The target was a putative pterin-4-alpha-carbinolamine dehydratase from Polyangiaceae.

Target sequence: MSKREQLSGDAIASFVGTHPGWERAGDALERVYPFPDYSAAVGFVMRVALAAERRDHHPDLLLSWGKVKVSWSTHDAGGITGLDTEMAALCDRLSAG

Starting nanobody, numbered sequentially along the chain: QVQLQESGGGLVQPGGSLRLSCAASGFTVSSYIVGWVRQAPGEGREWVSAILWSSGITYYADSVKGRFTIARDNVKNTLYLLMDSLKSDDTAVYYCARLDIGLTGGGGTKSYWGQGTQVTVSS

Folding the sequences together gives this model.
Amino acid sequence: MSKREQLSGDAIASFVGTHPGWERAGDALERVYPFPDYSAAVGFVMRVALAAERRDHHPDLLLSWGKVKVSWSTHDAGGITGLDTEMAALCDRLSAG
Amino acid sequence: QVQLQESGGGLVQPGGSLRLSCAASGFTVSSYIVGWVRQAPGEGREWVSAILWSSGITYYADSVKGRFTIARDNVKNTLYLLMDSLKSDDTAVYYCARLDIGLTGGGGTKSYWGQGTQVTVSS
């Protein structure tokens, strides 16, 4: 299965069940990451943005004081794909540091 | 349309200084991160320094802290990177980059990049 094809509902549920903090929100995977301050949140956003550029696949990012909401979806596939779950897992690693 | 143009690169000896400039056009007052990314030959891109437009909060990579200063002139819509105590490891193409932050309807966060300016630190 191509990483850019829609995942089944079972595959999405499996990802959410094994990756705490991630939720399905309609056609997207979403997570809110807490940070101690704006500077840490900015650093995380910057790391995610470079990873997104490398894969030519970009999330929606909402930066607030002390937190970042990340939303992954594959717009032209109309939903959540294997690339979205891959990038979501990468965000978990980037949030640590 | 946001456009970014870098200038101020060149050849400098170790320990020297340079000031990079990034002229921006099409600038808006939305929340953005704007800063400097560098890429040395054969390496990936790394953020060097950035500033959150609305608050003025700055970021510096550990490798440049104490040596580089990011500054912004809101009147001229110009971003600066003041580079002091340059080392050979600072040799890279330096890009001005902007990240538009906020909610989009699945269209993704937009990024904008200049064409880059070469900085070479060599004796």

Every structure and outcome here came from computational prediction, and nothing was measured in the lab.

The first mutant, T109→I in CDR3, was predicted to bind worse than the starting design. Threonine had hydrogen-bonded to the backbone of target P59 and L61. Isoleucine, which has no hydroxyl, only rested against target A49 and L61, and the backbone bond between binder G102 and target L61 also disappeared. Nonpolar contact apparently could not replace those bonds.

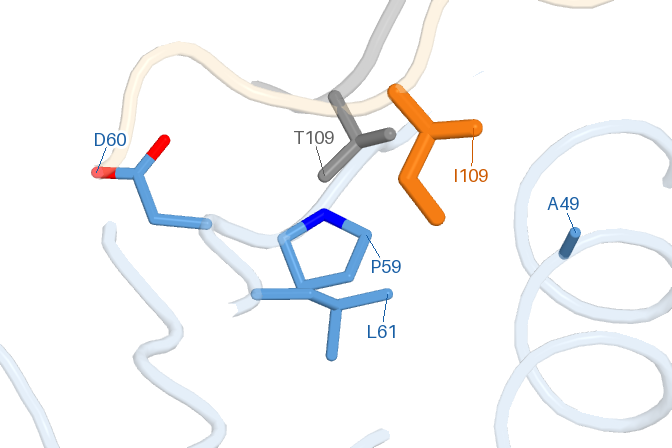
T109→I, with the old side chain in gray, the new one in orange, and target A49, P59, D60 and L61 in blue. In every panel, a dashed line is a polar contact in that particular model; the text follows the consensus of the predictions, so the two can differ.

G105→Y, also in CDR3, left predicted binding about the same. Glycine had only grazed target D60, and the tyrosine ring found no lasting partner. Binder G106 lost its backbone hydrogen bond to D60 at no evident cost. The starting design remained the running best.

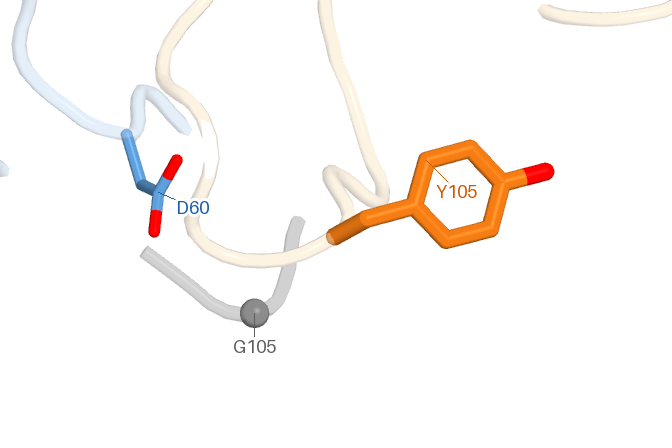
G105→Y beside target D60.

With T109→N, the nanobody was predicted to bind about as well as before, and the edit was not kept. Asparagine gave up threonine's packing against target L61 but still hydrogen-bonded to the backbone of P59 and L61, while binder T104 settled against target D60. In this setting, another small polar residue seemed able to stand in for threonine.

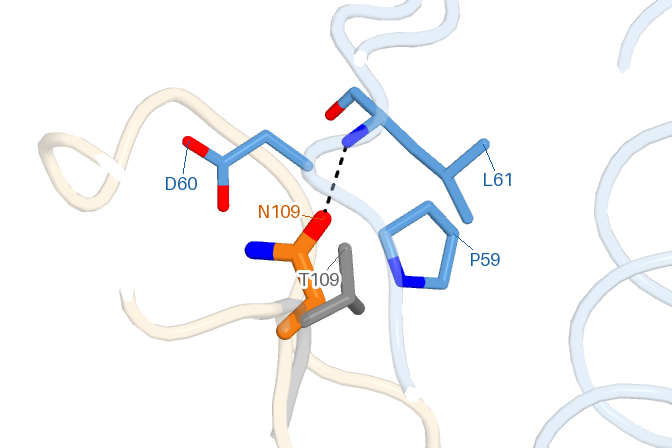
T109→N with target P59, D60 and L61.

I33→Q in CDR1 made a far poorer predicted binder. Isoleucine had sat against V42 and V45 on a target helix. The mutant could not be placed reliably on the target, so its contacts were uncertain, but a polar amide was probably a poor match for those valines.

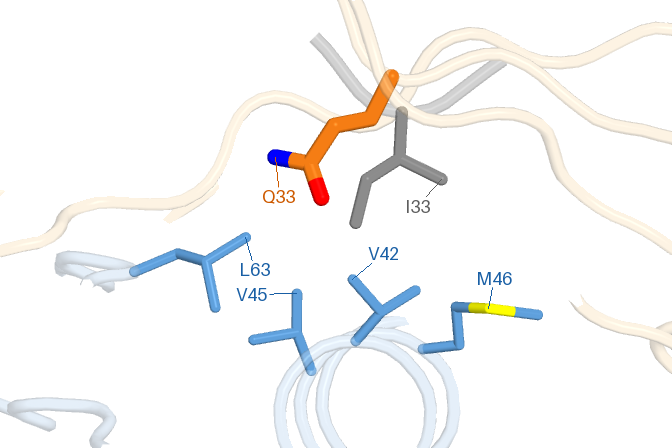
I33→Q, with the mutant laid onto the earlier design's pose, near target V42, V45, M46 and L63.

The CDR2 mutant L52→F was predicted to bind worse. Leucine had touched both Y38 and L63 of the target, whereas phenylalanine reached only L63. Binder I33 also lost target V42, although binder W113 picked up target A49. The larger, stiffer ring may have fitted this hydrophobic patch less closely.

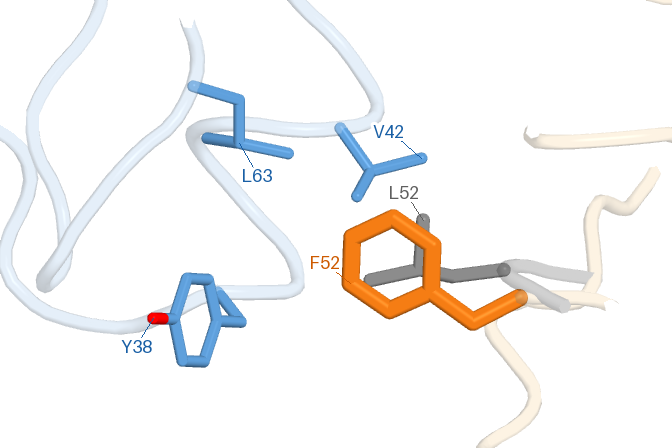
L52→F among target Y38, V42 and L63.

S111→F in CDR3 gave a better predicted binder, which became the running best. Serine had made a hydrogen bond to target E53, while phenylalanine lay along the helix over A49, L50 and E53. Binder T109 rearranged, gaining a hydrogen bond to target H58 and packing against P59, as it and binder G102 gave up bonds to the target backbone. Covering more nonpolar surface likely outweighed the lost polar contacts.

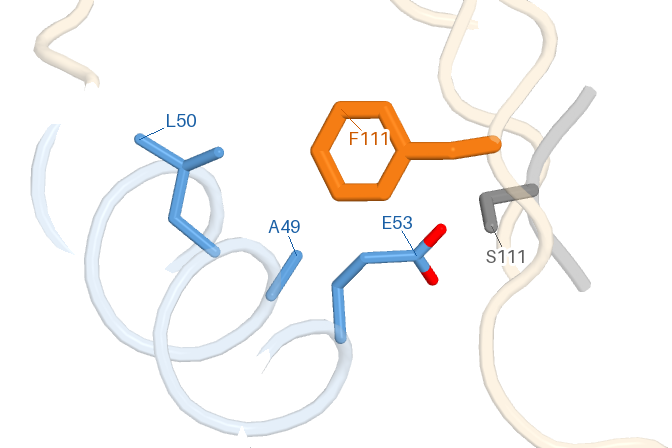
S111→F with target A49, L50 and E53.

On this new background, T109→H was predicted to bind worse. Histidine kept threonine's contacts with target A49, P59 and L61, leaned on H58 instead of hydrogen-bonding to it, and made a backbone bond with P59. The ring may have been too bulky, but the contacts alone did not clearly explain the decline.

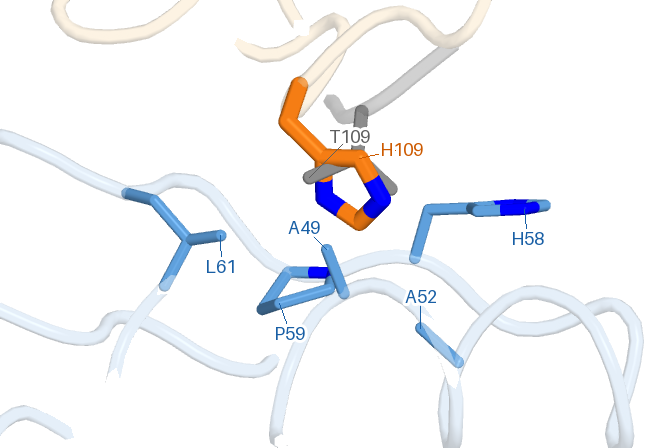
T109→H amid target A49, A52, H58, P59 and L61.

F111→R was predicted to bind far worse than the running best. Arginine formed a salt bridge with target E53 and touched H58, but abandoned A49 and L50, which the ring had covered. Binder T109 traded its hydrogen bond to target H58 for bonds to the target backbone. The charge pair seemed a poor exchange for hydrophobic cover of the helix.

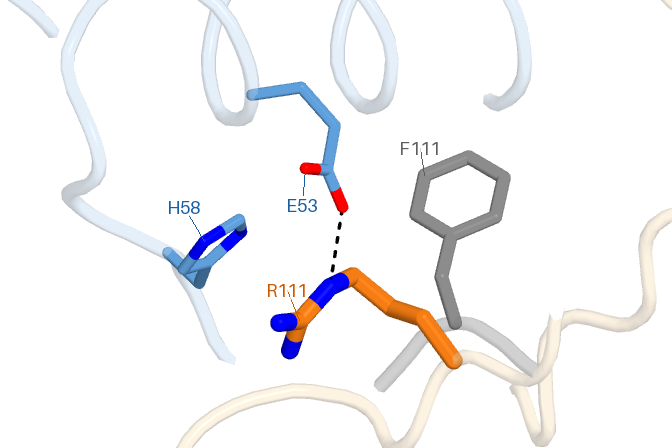
F111→R, with the old binder laid onto the new pose, beside target E53 and H58.

The mutant F111→Q was a poorer predicted binder. Glutamine touched target A49 and hydrogen-bonded to its backbone, but lacked the ring's contacts with L50 and E53. Binder I33 moved from target M46 to V45, and binder G102 and T109 regained bonds to the backbone of target L61. Again, added hydrogen bonds did not appear to make up for the ring.

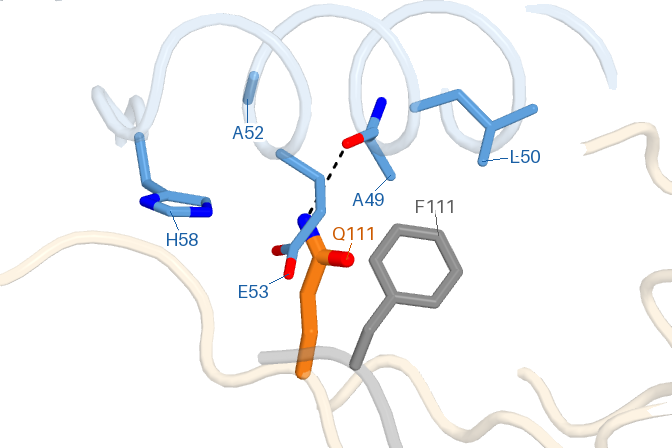
F111→Q near target A49, L50, A52, E53 and H58.

I101→L in CDR3 was predicted to bind better and joined S111→F in the running best. Where isoleucine had reached only target L63, leucine met V45, L61 and L63. The two side chains are equal in size and similarly hydrophobic, so the gain probably came from shape, with leucine branching one carbon farther from the backbone.

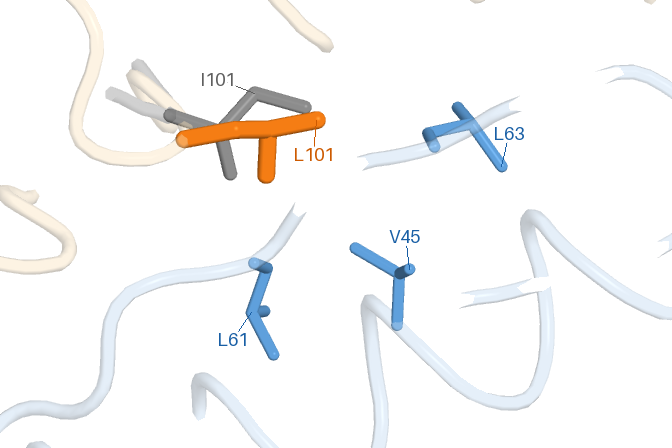
I101→L with target V45, L61 and L63.

Tried with L101 in place, T109→H gave a poorer predicted binder. Histidine added target A49 and H58 to threonine's contacts with P59 and L61, but the backbone hydrogen bond to P59 was lost, and binder Y59 came away from target G43. The larger side chain may have nudged CDR3 out of its preferred position.

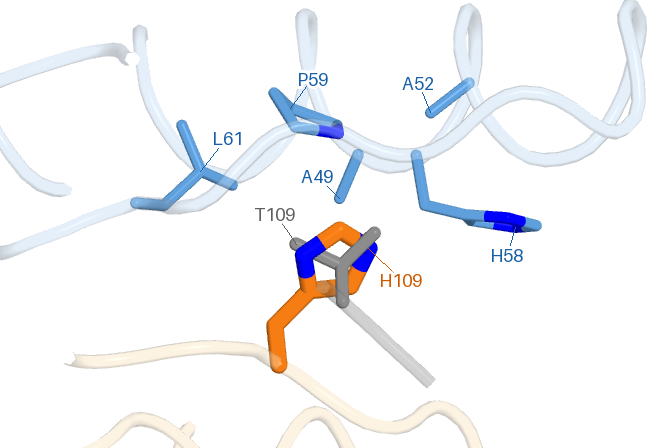
T109→H surrounded by target A49, A52, H58, P59 and L61.

F111→V produced a much poorer predicted binder. Valine touched target E53 and bonded to it through its own backbone, but did not reach A49 or L50. Binder T109 also stopped packing against target P59. Being hydrophobic was evidently not enough here, perhaps because a short, branched side chain could not span the surface that the ring had covered.

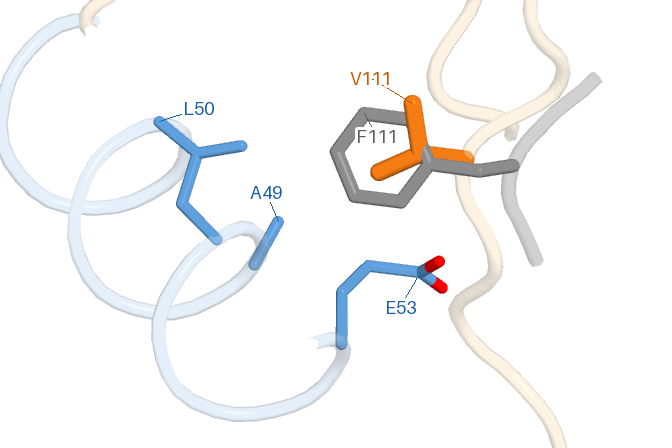
F111→V beside target A49, L50 and E53.

With Y59→S in CDR2, the nanobody was predicted to bind better, and this mutant became the running best. Tyrosine had lain over target G43 and M46. Serine instead tucked against S39 and V42 and hydrogen-bonded to the S39 backbone. The surrounding interface shifted as well: binder I33, V37 and W47 gained contact with target V42, L50 and G43, respectively. Meanwhile, W47 lost target L50 and its bond to the M46 backbone, and binder L52 lost target L63. The smaller residue may have let the nanobody settle more comfortably on the helix.

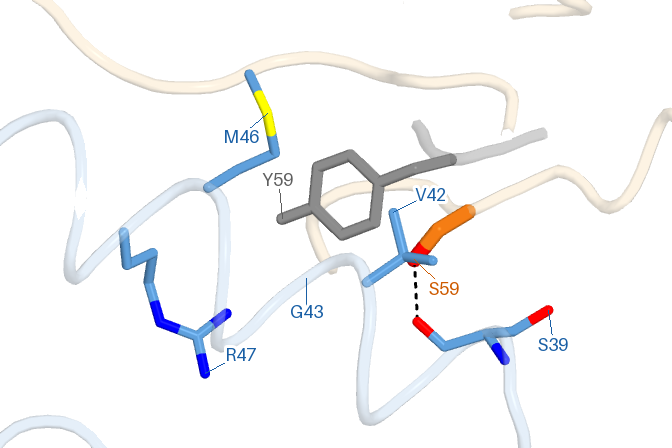
Y59→S with target S39, V42, G43, M46 and R47.

The CDR3 edit L99→K was predicted to make the nanobody bind worse. Leucine had contacted target M46 and A49, and lysine kept only A49. Binder T109 lost its hold on target P59 and L61, although binder G102 and T104 gained backbone bonds to target L61 and D60, respectively. A charge beside this nonpolar patch likely unsettled the loop.

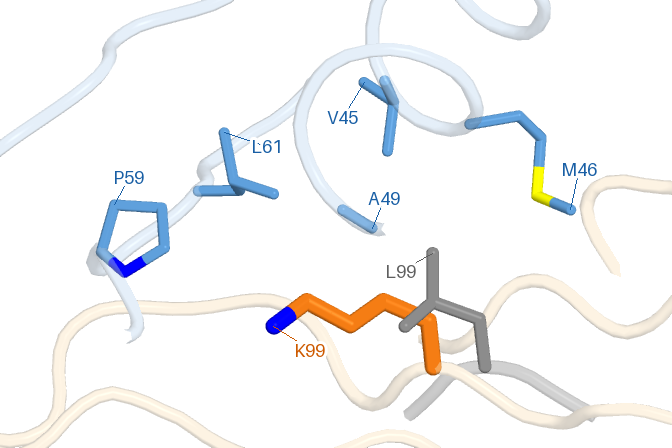
L99→K among target V45, M46, A49, P59 and L61.

F111→T was a poorer predicted binder than the running best. The ring by now spanned target M46, A49, L50 and E53, whereas threonine only touched and hydrogen-bonded to E53. Binder I33 and L99 both lost target M46 as well. As with the other replacements for phenylalanine, reduced cover of the helix was the likely cause.

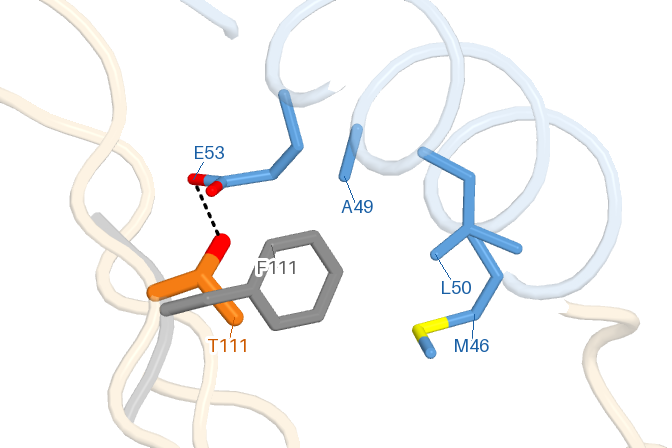
F111→T near target M46, A49, L50 and E53.

Predicted binding was essentially unchanged by A50→M in CDR2, so alanine stayed. Methionine kept alanine's contact with target M46 and extended to V42, but binder I33 lost both of those residues and binder L99 lost M46. The longer side chain seemed mostly to take over surface that its neighbours had already covered.

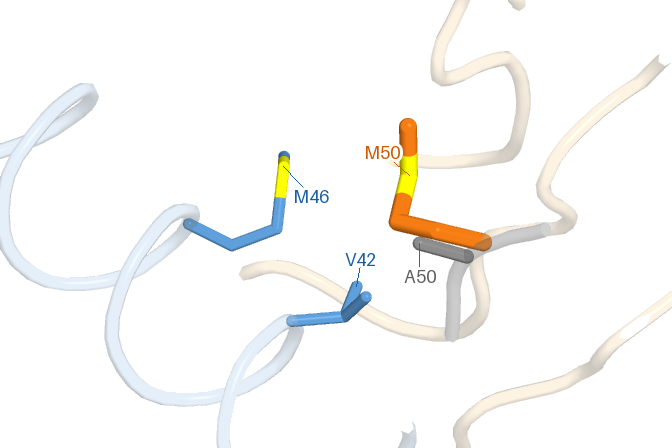
A50→M with target V42 and M46.

The CDR3 mutant G107→I was predicted to bind worse. Glycine had just brushed target D60, and isoleucine made only faint contact with P59 and D60. Binder L101 lost target L61 and binder T109 no longer packed against target P59, despite new contacts elsewhere with target E53, H58 and L63. The direct contacts explained little, though the loop may have needed glycine's flexibility.

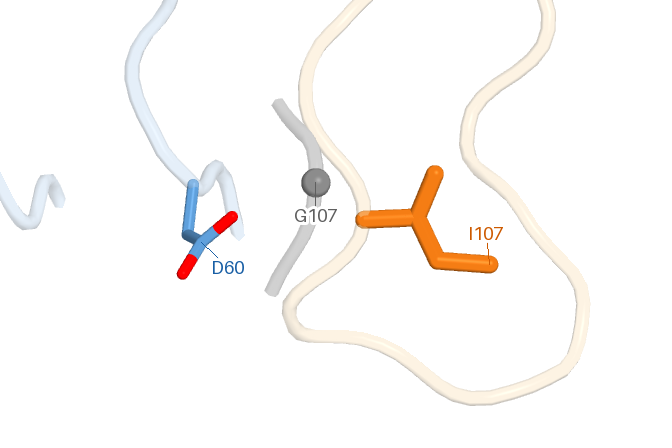
G107→I next to target D60.

T109→N, now made on the running best carrying S59, L101 and F111, yielded a poorer predicted binder. Asparagine hydrogen-bonded to the backbone of target P59, but lost threonine's backbone-to-backbone bond there and its packing against P59 and L61. The same edit had been neutral in the starting design, where the backbone pairing survived, so its effect appeared to depend on the rest of the interface.

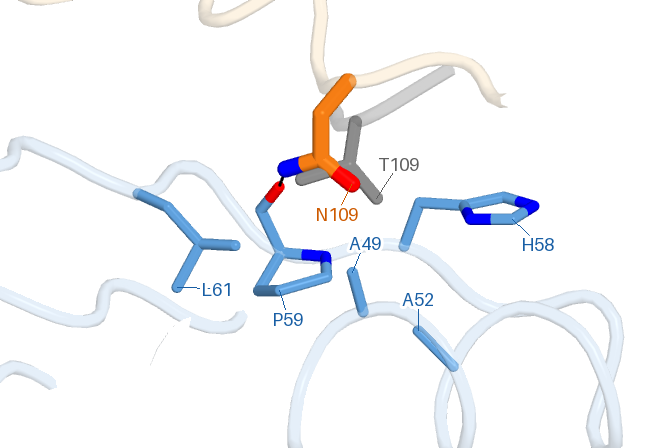
T109→N amid target A49, A52, H58, P59 and L61.

I33→W was predicted to bind worse. Tryptophan retained isoleucine's contacts with target V42 and M46 and added Y38 and L63. Binder S59 and T109 also gained contacts, but binder F111 lost target M46. The bulky ring may have shifted the fit along the helix, although the contacts offered no clear explanation.

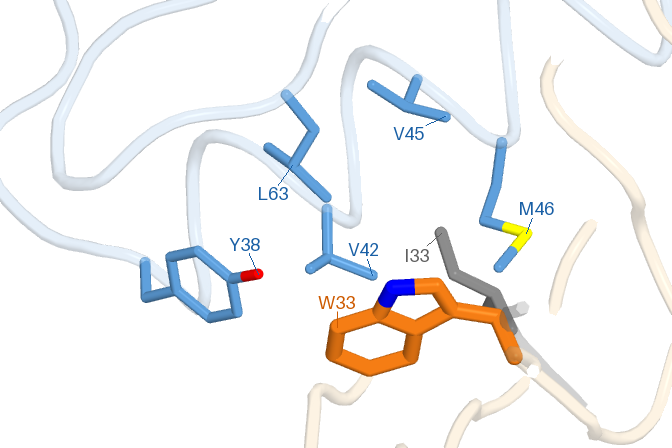
I33→W among target Y38, V42, V45, M46 and L63.

The best design overall was Y59→S + I101→L + S111→F. It was predicted to bind far better than the starting nanobody, and its interface was modelled with confidence.

Final sequence: QVQLQESGGGLVQPGGSLRLSCAASGFTVSSYIVGWVRQAPGEGREWVSAILWSSGITSYADSVKGRFTIARDNVKNTLYLLMDSLKSDDTAVYYCARLDLGLTGGGGTKFYWGQGTQVTVSS

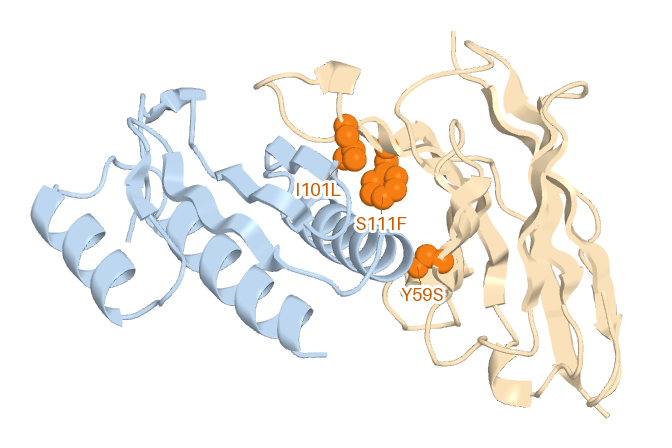
The whole final complex, with the target in pale blue, the binder in pale orange, and the side chains changed by Y59→S + I101→L + S111→F as orange spheres.

Taken together, the predictions favored a binder that covered the target's helical face around V42, M46, A49 and L50 with closely fitting nonpolar side chains. Binder position 111 did best with phenylalanine, whose broad ring outperformed the small, polar and charged alternatives, even those that bonded to target E53. Medium-sized aliphatic residues suited binder positions 33 and 99, supported by binder V37, W47, A50 and W113. Leucine was preferred to isoleucine at binder position 101, facing target L61 and L63, and a small hydrogen-bonding serine was preferred to tyrosine at position 59, beside target S39.

Along target P59, D60 and L61, the predictions favored threonine at binder position 109, which combined backbone pairing with compact packing, and a glycine-rich CDR3 whose G106 and G108 backbones bonded to target D60. The binder edits to avoid were a polar residue at 33, a charge at 99, loss of the ring at 111, and added bulk at 33, 52, 107 or 109. Larger side chains at 50 and 105 brought no predicted benefit, and touching more of the target did not by itself make a better predicted binder.